Side-chain recognition between a minibinder and a staphylococcal DUF1433 protein

A phenylalanine on a β-strand marks the binding site on the target, a DUF1433 domain-containing protein from Staphylococcus. A histidine, an aspartate and other aromatic residues share the strands with it, and the adjoining loops offer methionine, isoleucine and proline. The binder, a miniprotein of 82 residues, meets this surface with its second and third helices.

Target sequence: MHKHKKDKYIETQKARIDLYFKYNLKNYNSLQITNTYKTPMGGYFISGHINNDKRYYFDAHISSIESYQFNGNLGFNPKTLEKLFYHPDPAKQLKPNDIIKHEHLNKQDYEAEPPIIWGF

Starting binder sequence: EITFEYLLEQAKKLGIKLTQNRYFVLFIMYEFVKKLVGKISEKEVKERLRKFLIGFIKLKAPMFSEEDLKIVEKLLIEGFFQ

Predicted starting complex, target first:
């Protein structure tokens, strides 16, 4: 069953999103994933919110440009989550790939192959 | 080849502030347009871009204003076709 591969991929991308928020946000405590889907354009969206508060929602985008590993392309509620960024300028934000490298983290904890069959 | 970095430079030259939500949609739409340029006409690219932006905004409405759409569309059209 391909569900295990999808679940593993989503858990690793959740770990990358968690890392991104940990290093870029004030007052970040927890991460909740609420939806995952594949786009018609061949990428993935992972949607959720932080701190158990649905007002602090986000949508993470992953595509082949990032080798199917989330690396900071993320939209959010501009009235809530945006205000938590240490640096609201996207050029100054820390990206998961750079964090993993500079903190000497194990890449295997943060990378997985995307599933061939998303919904199956 | 038009790179995403080129579009960022053009936004800076035009005095356009790329908030993270503008950056987010610009990156997604750059990937979309890049796959079409050279394969269909400029008119068809512009039509598909507008249709997709309208549909994308309806899906993601709380994140984006109409001004965000106009800015992203402008950057893509001017970047790829001017």
């Amino acid at each position: 069953m391909h569900k295990h591969k999808k679940d593993k991929y989503i858990e690793t991308q959740k770990a990358r999103i968690d890392l991104y928020f940990k290093y870029n946000l004030k007052n970040y405590n927890s991460l909740q994933i609420t939806n995952t889907y594949k786009t018609p354009m061949g990428g993935y969206f992972i949607s959720g919110h932080i701190n158990n508060d649905k007002r602090y929602y986000f949508d993470a985008h992953i595509s082949s440009i990032e080798s199917y590993q989330f690396n900071g392309n993320l939209g959010f509620n501009p009235k809530t989550l945006e205000k938590l960024f240490y640096h609201p300028d996207p050029a100054k934000q820390l990206k998961p790939n750079d964090i993993i490298k500079h903190e000497h983290l194990n890449k295997q904890d943060y990378e997985a192959e995307p599933p061939i069959i998303w919904g199956f | 080849e038009i790179t995403f970095e080129y579009l960022l430079e053009q936004a800076k030259k035009l005095g356009i502030k790329l908030t993270q939500n503008r950056y987010f949609v610009l990156f997604i739409m750059y990937e979309f347009v890049k796959k079409l340029v050279g394969k269909i006409s400029e008119k068809e690219v512009k039509e598909r871009l507008r249709k997709f932006l309208i549909g994308f905004i309806k899906l993601k409405a709380p994140m984006f204003s109409e001004e965000d759409l106009k800015i992203v569309e402008k950057l893509l059209i001017e970047g790829f076709f001017q």

Every structure described here, and every gain, loss or lack of change in binding, is computed rather than measured. Each candidate carries one mutation and is compared with the parent, the best design up to that point.

1. The sequence containing I54E is predicted to bind the target about as tightly as the parent. Position 54 lies in binder helix 3, and neither isoleucine nor glutamate keeps up any contact with the target from there. The backbone of binder Pro62 gains a hydrogen bond to target Tyr57, with no evident benefit. The starting design remains the parent.

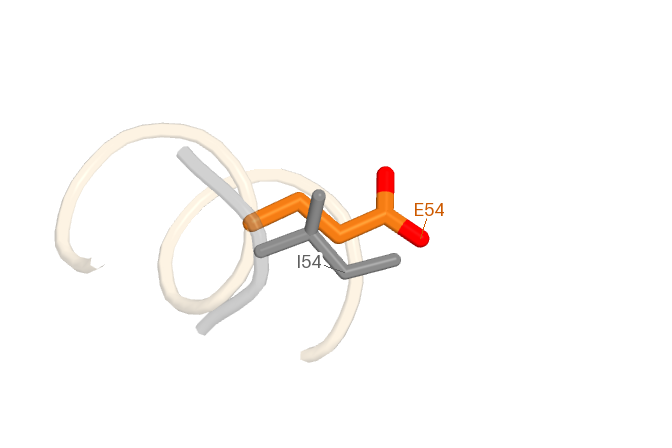
The I54E site has no target residue near enough to draw; close-ups show the old side chain in gray, the new one in orange and any target residues in blue. Dashes in these pictures mark polar contacts in a single prediction; the discussion ignores those that don't recur across predictions.

2. In this binder, F24T reduces predicted binding. From helix 2, Phe24 spreads its ring across target Phe45, Asp59, His61, Asn73, Leu74 and Gly75. Threonine reaches only Asn73 and Leu74, adding a hydrogen bond to the Leu74 backbone. That bond apparently cannot repay the loss of a broad aromatic surface, and the mutation is dropped.

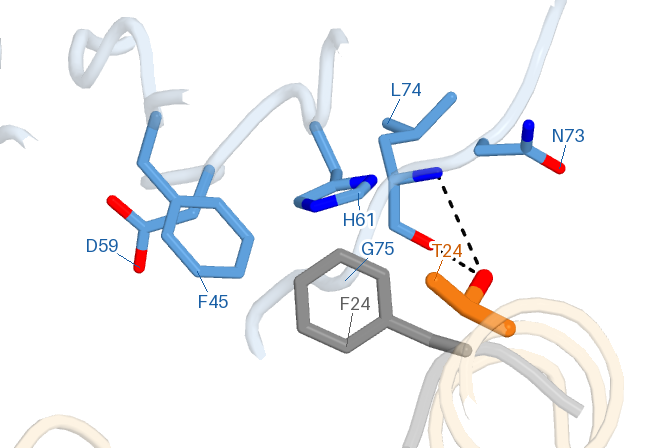
F24T is shown with target Phe45, Asp59, His61, Asn73, Leu74 and Gly75.

3. Following K60S, the binder is expected to hold the target more weakly. Lys60, in helix 3, forms a salt bridge with target Asp59 and a hydrogen bond with target Tyr37. Serine, short and uncharged, only grazes Asp59, and binder Lys35 also loses its hydrogen bond to the backbone of target Met41. The position seems to need the reach and positive charge of lysine, which is retained.

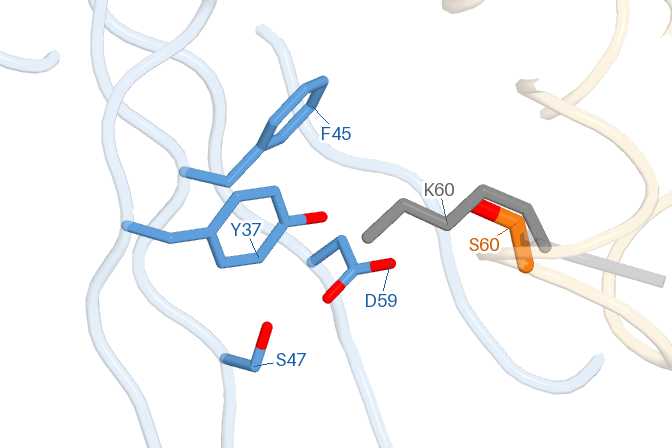
K60S is shown with target Tyr37, Phe45, Ser47 and Asp59.

4. Applied to this binder, F56D is predicted to be highly detrimental to binding. Phe56 of helix 3 rests against target Phe45, whereas aspartate leaves that ring and merely brushes target Pro40. The likely cost is twofold, since an aromatic pairing disappears and a carboxylate that prefers water arrives beside a nonpolar patch. Phe56 stays.

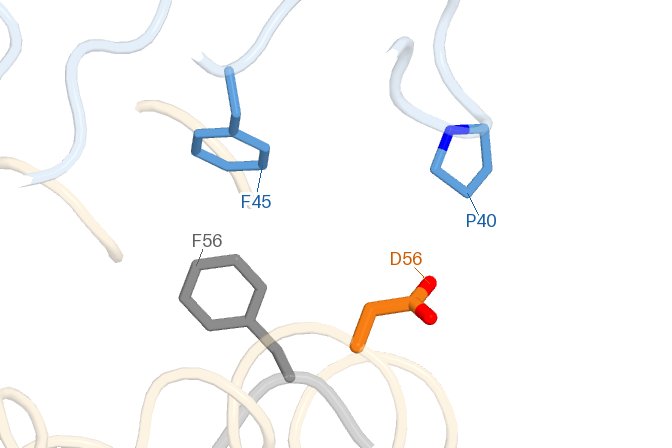
F56D appears beside target Pro40 and Phe45.

5. Once N21S is introduced, the design becomes a weaker binder in the model. Asn21, in helix 2, lies against target Phe76 and forms a hydrogen bond with its backbone. Serine can also form hydrogen bonds, but it makes no lasting contact here, probably because it is too short to span the gap. The parent is unchanged.

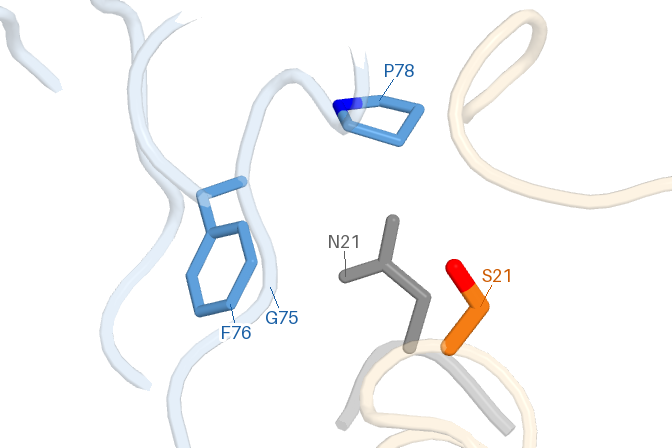
N21S is drawn with target Gly75, Phe76 and Pro78.

6. For the Q20M variant, we would expect stronger binding than the parent's. Binder Gln20, in helix 2, touches target Phe76 and forms hydrogen bonds with target Tyr20, Gln93 and the Leu74 backbone. Methionine gives up those bonds and settles among target Phe76, Phe85, Pro88, Asp89, Pro90 and Gln93. A flexible nonpolar chain plausibly suits these aromatic and proline rings better than an amide, whose hydrogen bonds partly just replace those it had with water. This candidate becomes the parent.

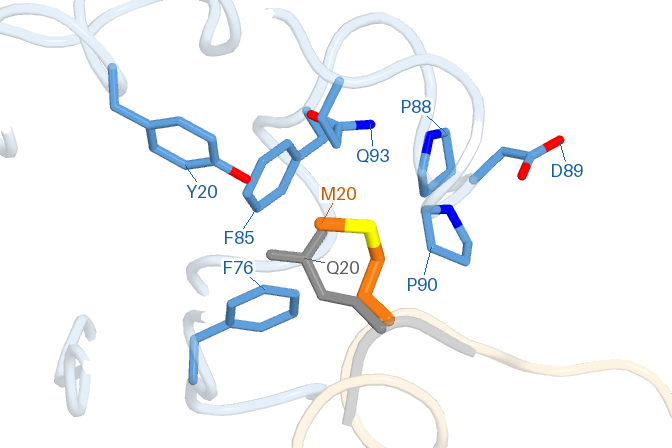
Q20M is shown among target Tyr20, Phe76, Phe85, Pro88, Asp89, Pro90 and Gln93.

7. The sequence containing F24R is predicted to bind far more loosely. Arginine keeps contact with target Asn73 and Leu74 and forms hydrogen bonds with target Tyr20, Gln93 and the backbones of Gly72 and Leu74. However, it abandons target Phe45, Asp59, His61 and Gly75, which the phenyl ring covers. As with threonine, new polar bonds seem a poor exchange for that coverage, and Phe24 is kept.

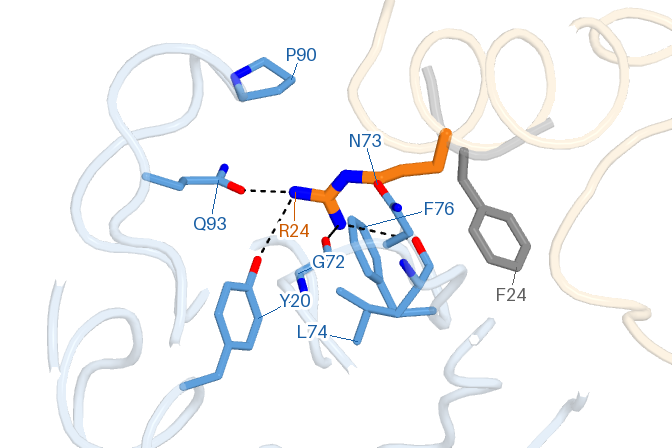
F24R is shown with target Tyr20, Gly72, Asn73, Leu74, Phe76, Pro90 and Gln93.

8. In this binder, I28N sharply reduces computed binding. Ile28 projects from helix 2 onto target Phe45 and His61. The asparagine variant cannot be placed reliably on the target, so its contacts are unknown. A polar amide may be ill suited to the space against those rings, although this is an inference from the parent's structure alone. The mutation is discarded.

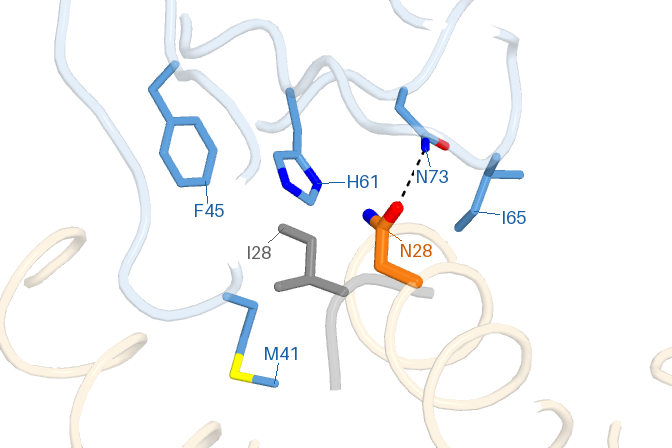
I28N is drawn with target Met41, Phe45, His61, Ile65 and Asn73.

9. Following I28Y, the binder is expected to hold the target more strongly. Tyrosine preserves the contacts of isoleucine with target Phe45 and His61 and extends to target Thr39 and Met41. Nearby, binder Glu31 gains a hydrogen bond to target His61 and binder Tyr30 meets target Ile65, while some contacts with target Tyr57 and Asp59 lapse. The larger ring probably fills space that isoleucine leaves open, while still supplying the nonpolar surface that asparagine lacks. I28Y joins Q20M in the parent.

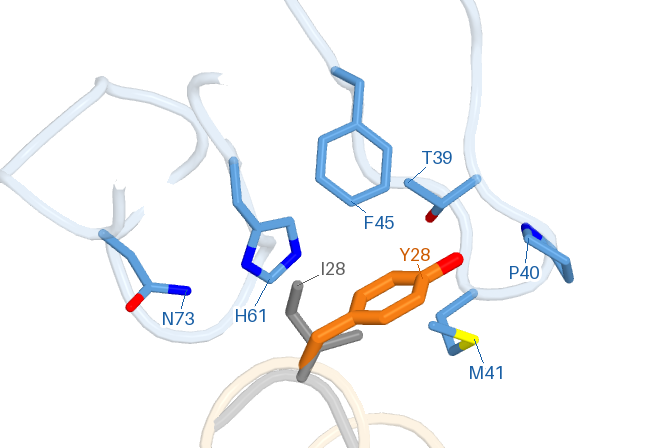
I28Y is drawn with target Thr39, Pro40, Met41, Phe45, His61 and Asn73.

10. Applied to the new parent, I54E is predicted to be detrimental to binding. As in candidate 1, neither residue at position 54 has a steady partner on the target, so the contacts do not explain the result. A mutation that is neutral in one background can evidently carry a cost in another. Ile54 is retained.

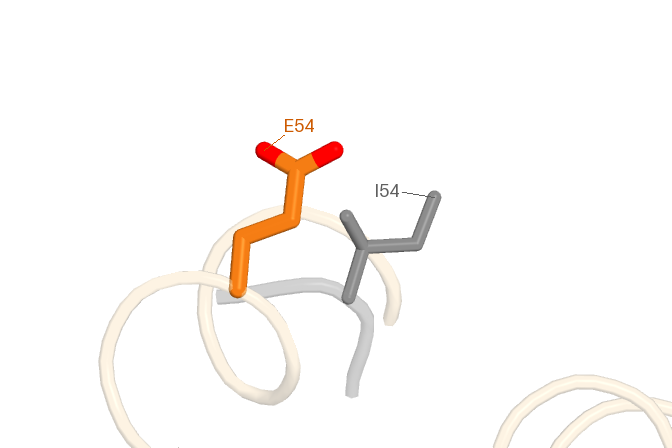
I54E is shown with no target residue close enough to be drawn.

11. Once V25L is introduced, the design becomes a tighter binder in the model. Neither valine nor leucine at this helix 2 position engages the target persistently. Elsewhere, the binder's Phe24 loses a backbone hydrogen bond to target Asn73 and its Met63 leaves target Tyr57, so the contacts offer no explanation. Leucine generally favors helices more than valine does and might steady the binder itself, but this is conjecture. V25L is carried forward with Q20M and I28Y.

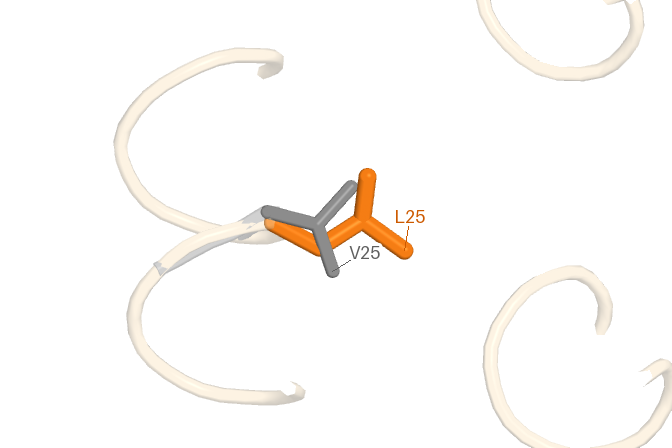
V25L is shown with no target residue within drawing distance.

12. For the F52L variant, we would expect much weaker binding than the parent's. In the parent, Phe52 of helix 3 leans on the target loop residues Pro40 and Met41. Leucine makes no sustained contact, and binder Phe27, Tyr30 and Glu31 lose their respective contacts with target His61, Ile65 and Met41. Hydrophobicity alone seems insufficient without the length and flat face of the ring. Phe52 stays.

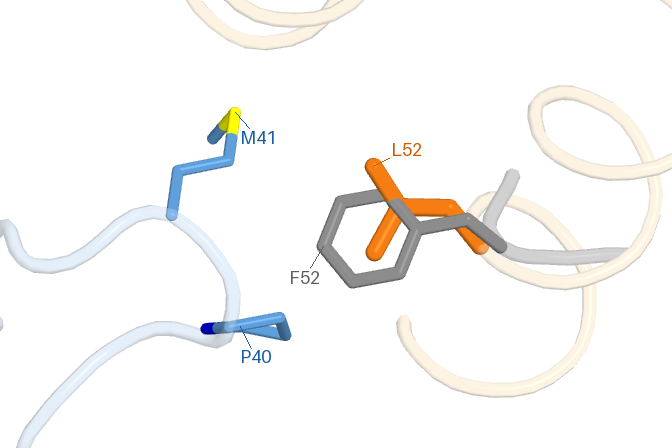
F52L appears beside target Pro40 and Met41.

13. The sequence containing M20F is predicted to bind more loosely. Phenylalanine meets much the same target residues as methionine, exchanging Asp89 for Glu82. Further along helix 2, new hydrogen bonds form with target Ser64, but binder Asn21 no longer lies against target Phe76 and binder Phe24 parts from target His61. The rigid ring may fit only by shifting its neighbors, where methionine can bend to the site. Met20 is kept.

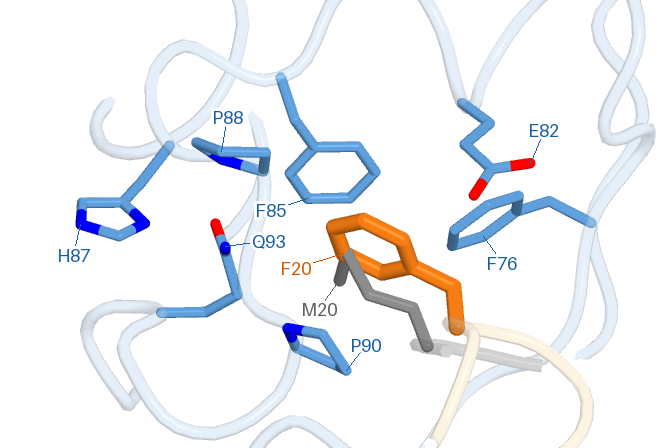
M20F is shown among target Phe76, Glu82, Phe85, His87, Pro88, Pro90 and Gln93.

14. In this binder, the reversion M20Q reduces predicted binding. Glutamine recovers its hydrogen bonds to target Tyr20 and Gln93 and touches Phe76 and Pro90, but lacks methionine's contacts with Phe85, Pro88 and Asp89. The result agrees with candidate 6 and suggests that the preference for a pliable nonpolar chain survives the intervening mutations. The parent stands.

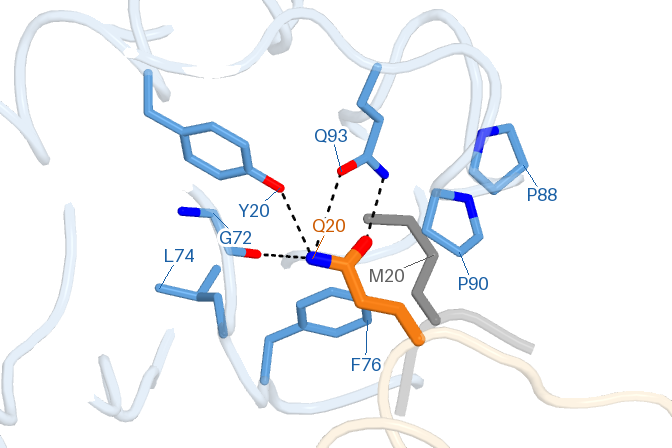
M20Q is shown with target Tyr20, Gly72, Leu74, Phe76, Pro88, Pro90 and Gln93.

15. Following N21I, the binder is expected to hold the target about as strongly as before. Isoleucine cannot make the hydrogen bond from asparagine to the backbone of target Phe76, yet it still sits against that residue. Serine, in an earlier parent, loses both interactions and fares worse, so nonpolar contact can perhaps stand in for the bond. With no clear gain, Asn21 remains.

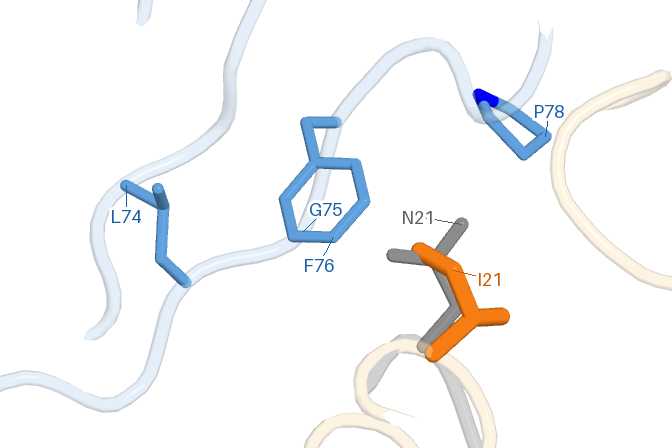
N21I is drawn with target Leu74, Gly75, Phe76 and Pro78.

16. Applied to this binder, E31G is predicted to be severely detrimental to binding. Glu31, in helix 2, runs alongside target Met41, Ser63 and Ile65 and forms a hydrogen bond with target His61. Glycine retains only a glancing contact with Met41. Removing the side chain probably accounts for much of the loss, and the flexibility of glycine may also loosen the helix. The mutation is not adopted.

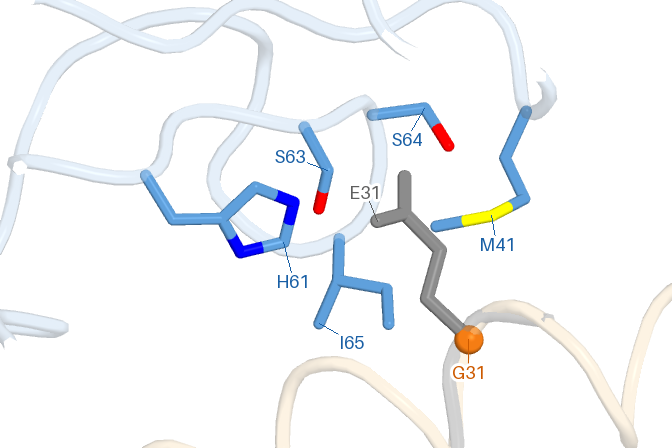
E31G is shown with target Met41, His61, Ser63, Ser64 and Ile65.

The best design overall is candidate 11, which carries Q20M/V25L/I28Y. It is predicted to bind far better than the starting design, and its interface is modelled with confidence.

Final binder sequence: EITFEYLLEQAKKLGIKLTMNRYFLLFYMYEFVKKLVGKISEKEVKERLRKFLIGFIKLKAPMFSEEDLKIVEKLLIEGFFQ

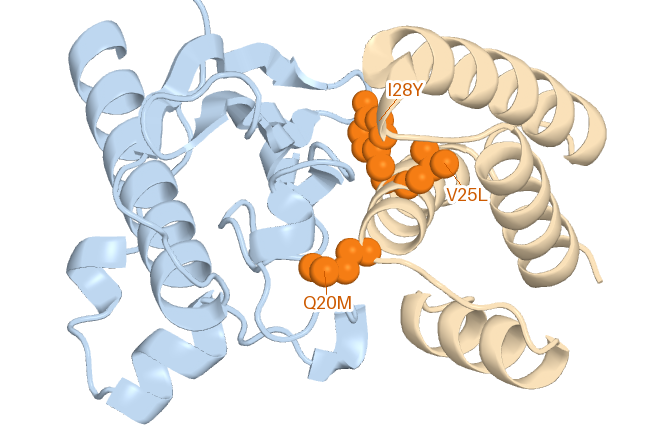
The whole final complex is shown with the target in pale blue, the binder in pale orange and the Q20M/V25L/I28Y side chains as orange spheres.

Against this target, the predictions favor an aromatic core. Binder Phe24, Tyr28 and Phe56 gather around target Phe45, with Phe24 and Tyr28 also meeting His61, while binder Phe52 covers the target's Pro40 and Met41. At binder position 20, facing target Phe76, Phe85 and the nearby prolines, flexible methionine does better than either glutamine or phenylalanine.

Around this core, the predictions favor long polar side chains with defined partners: binder Lys60 for target Asp59 and Tyr37, and binder Glu31 for target His61. Binder position 21 accepts asparagine or isoleucine, both of which reach target Phe76. Away from direct contact, leucine is preferred to valine at position 25, and glutamate at position 54 is neutral at best.

The changes to avoid, on these predictions, are shortening side chains that reach the target and placing polar or charged groups in the aromatic core, even when they bring new hydrogen bonds.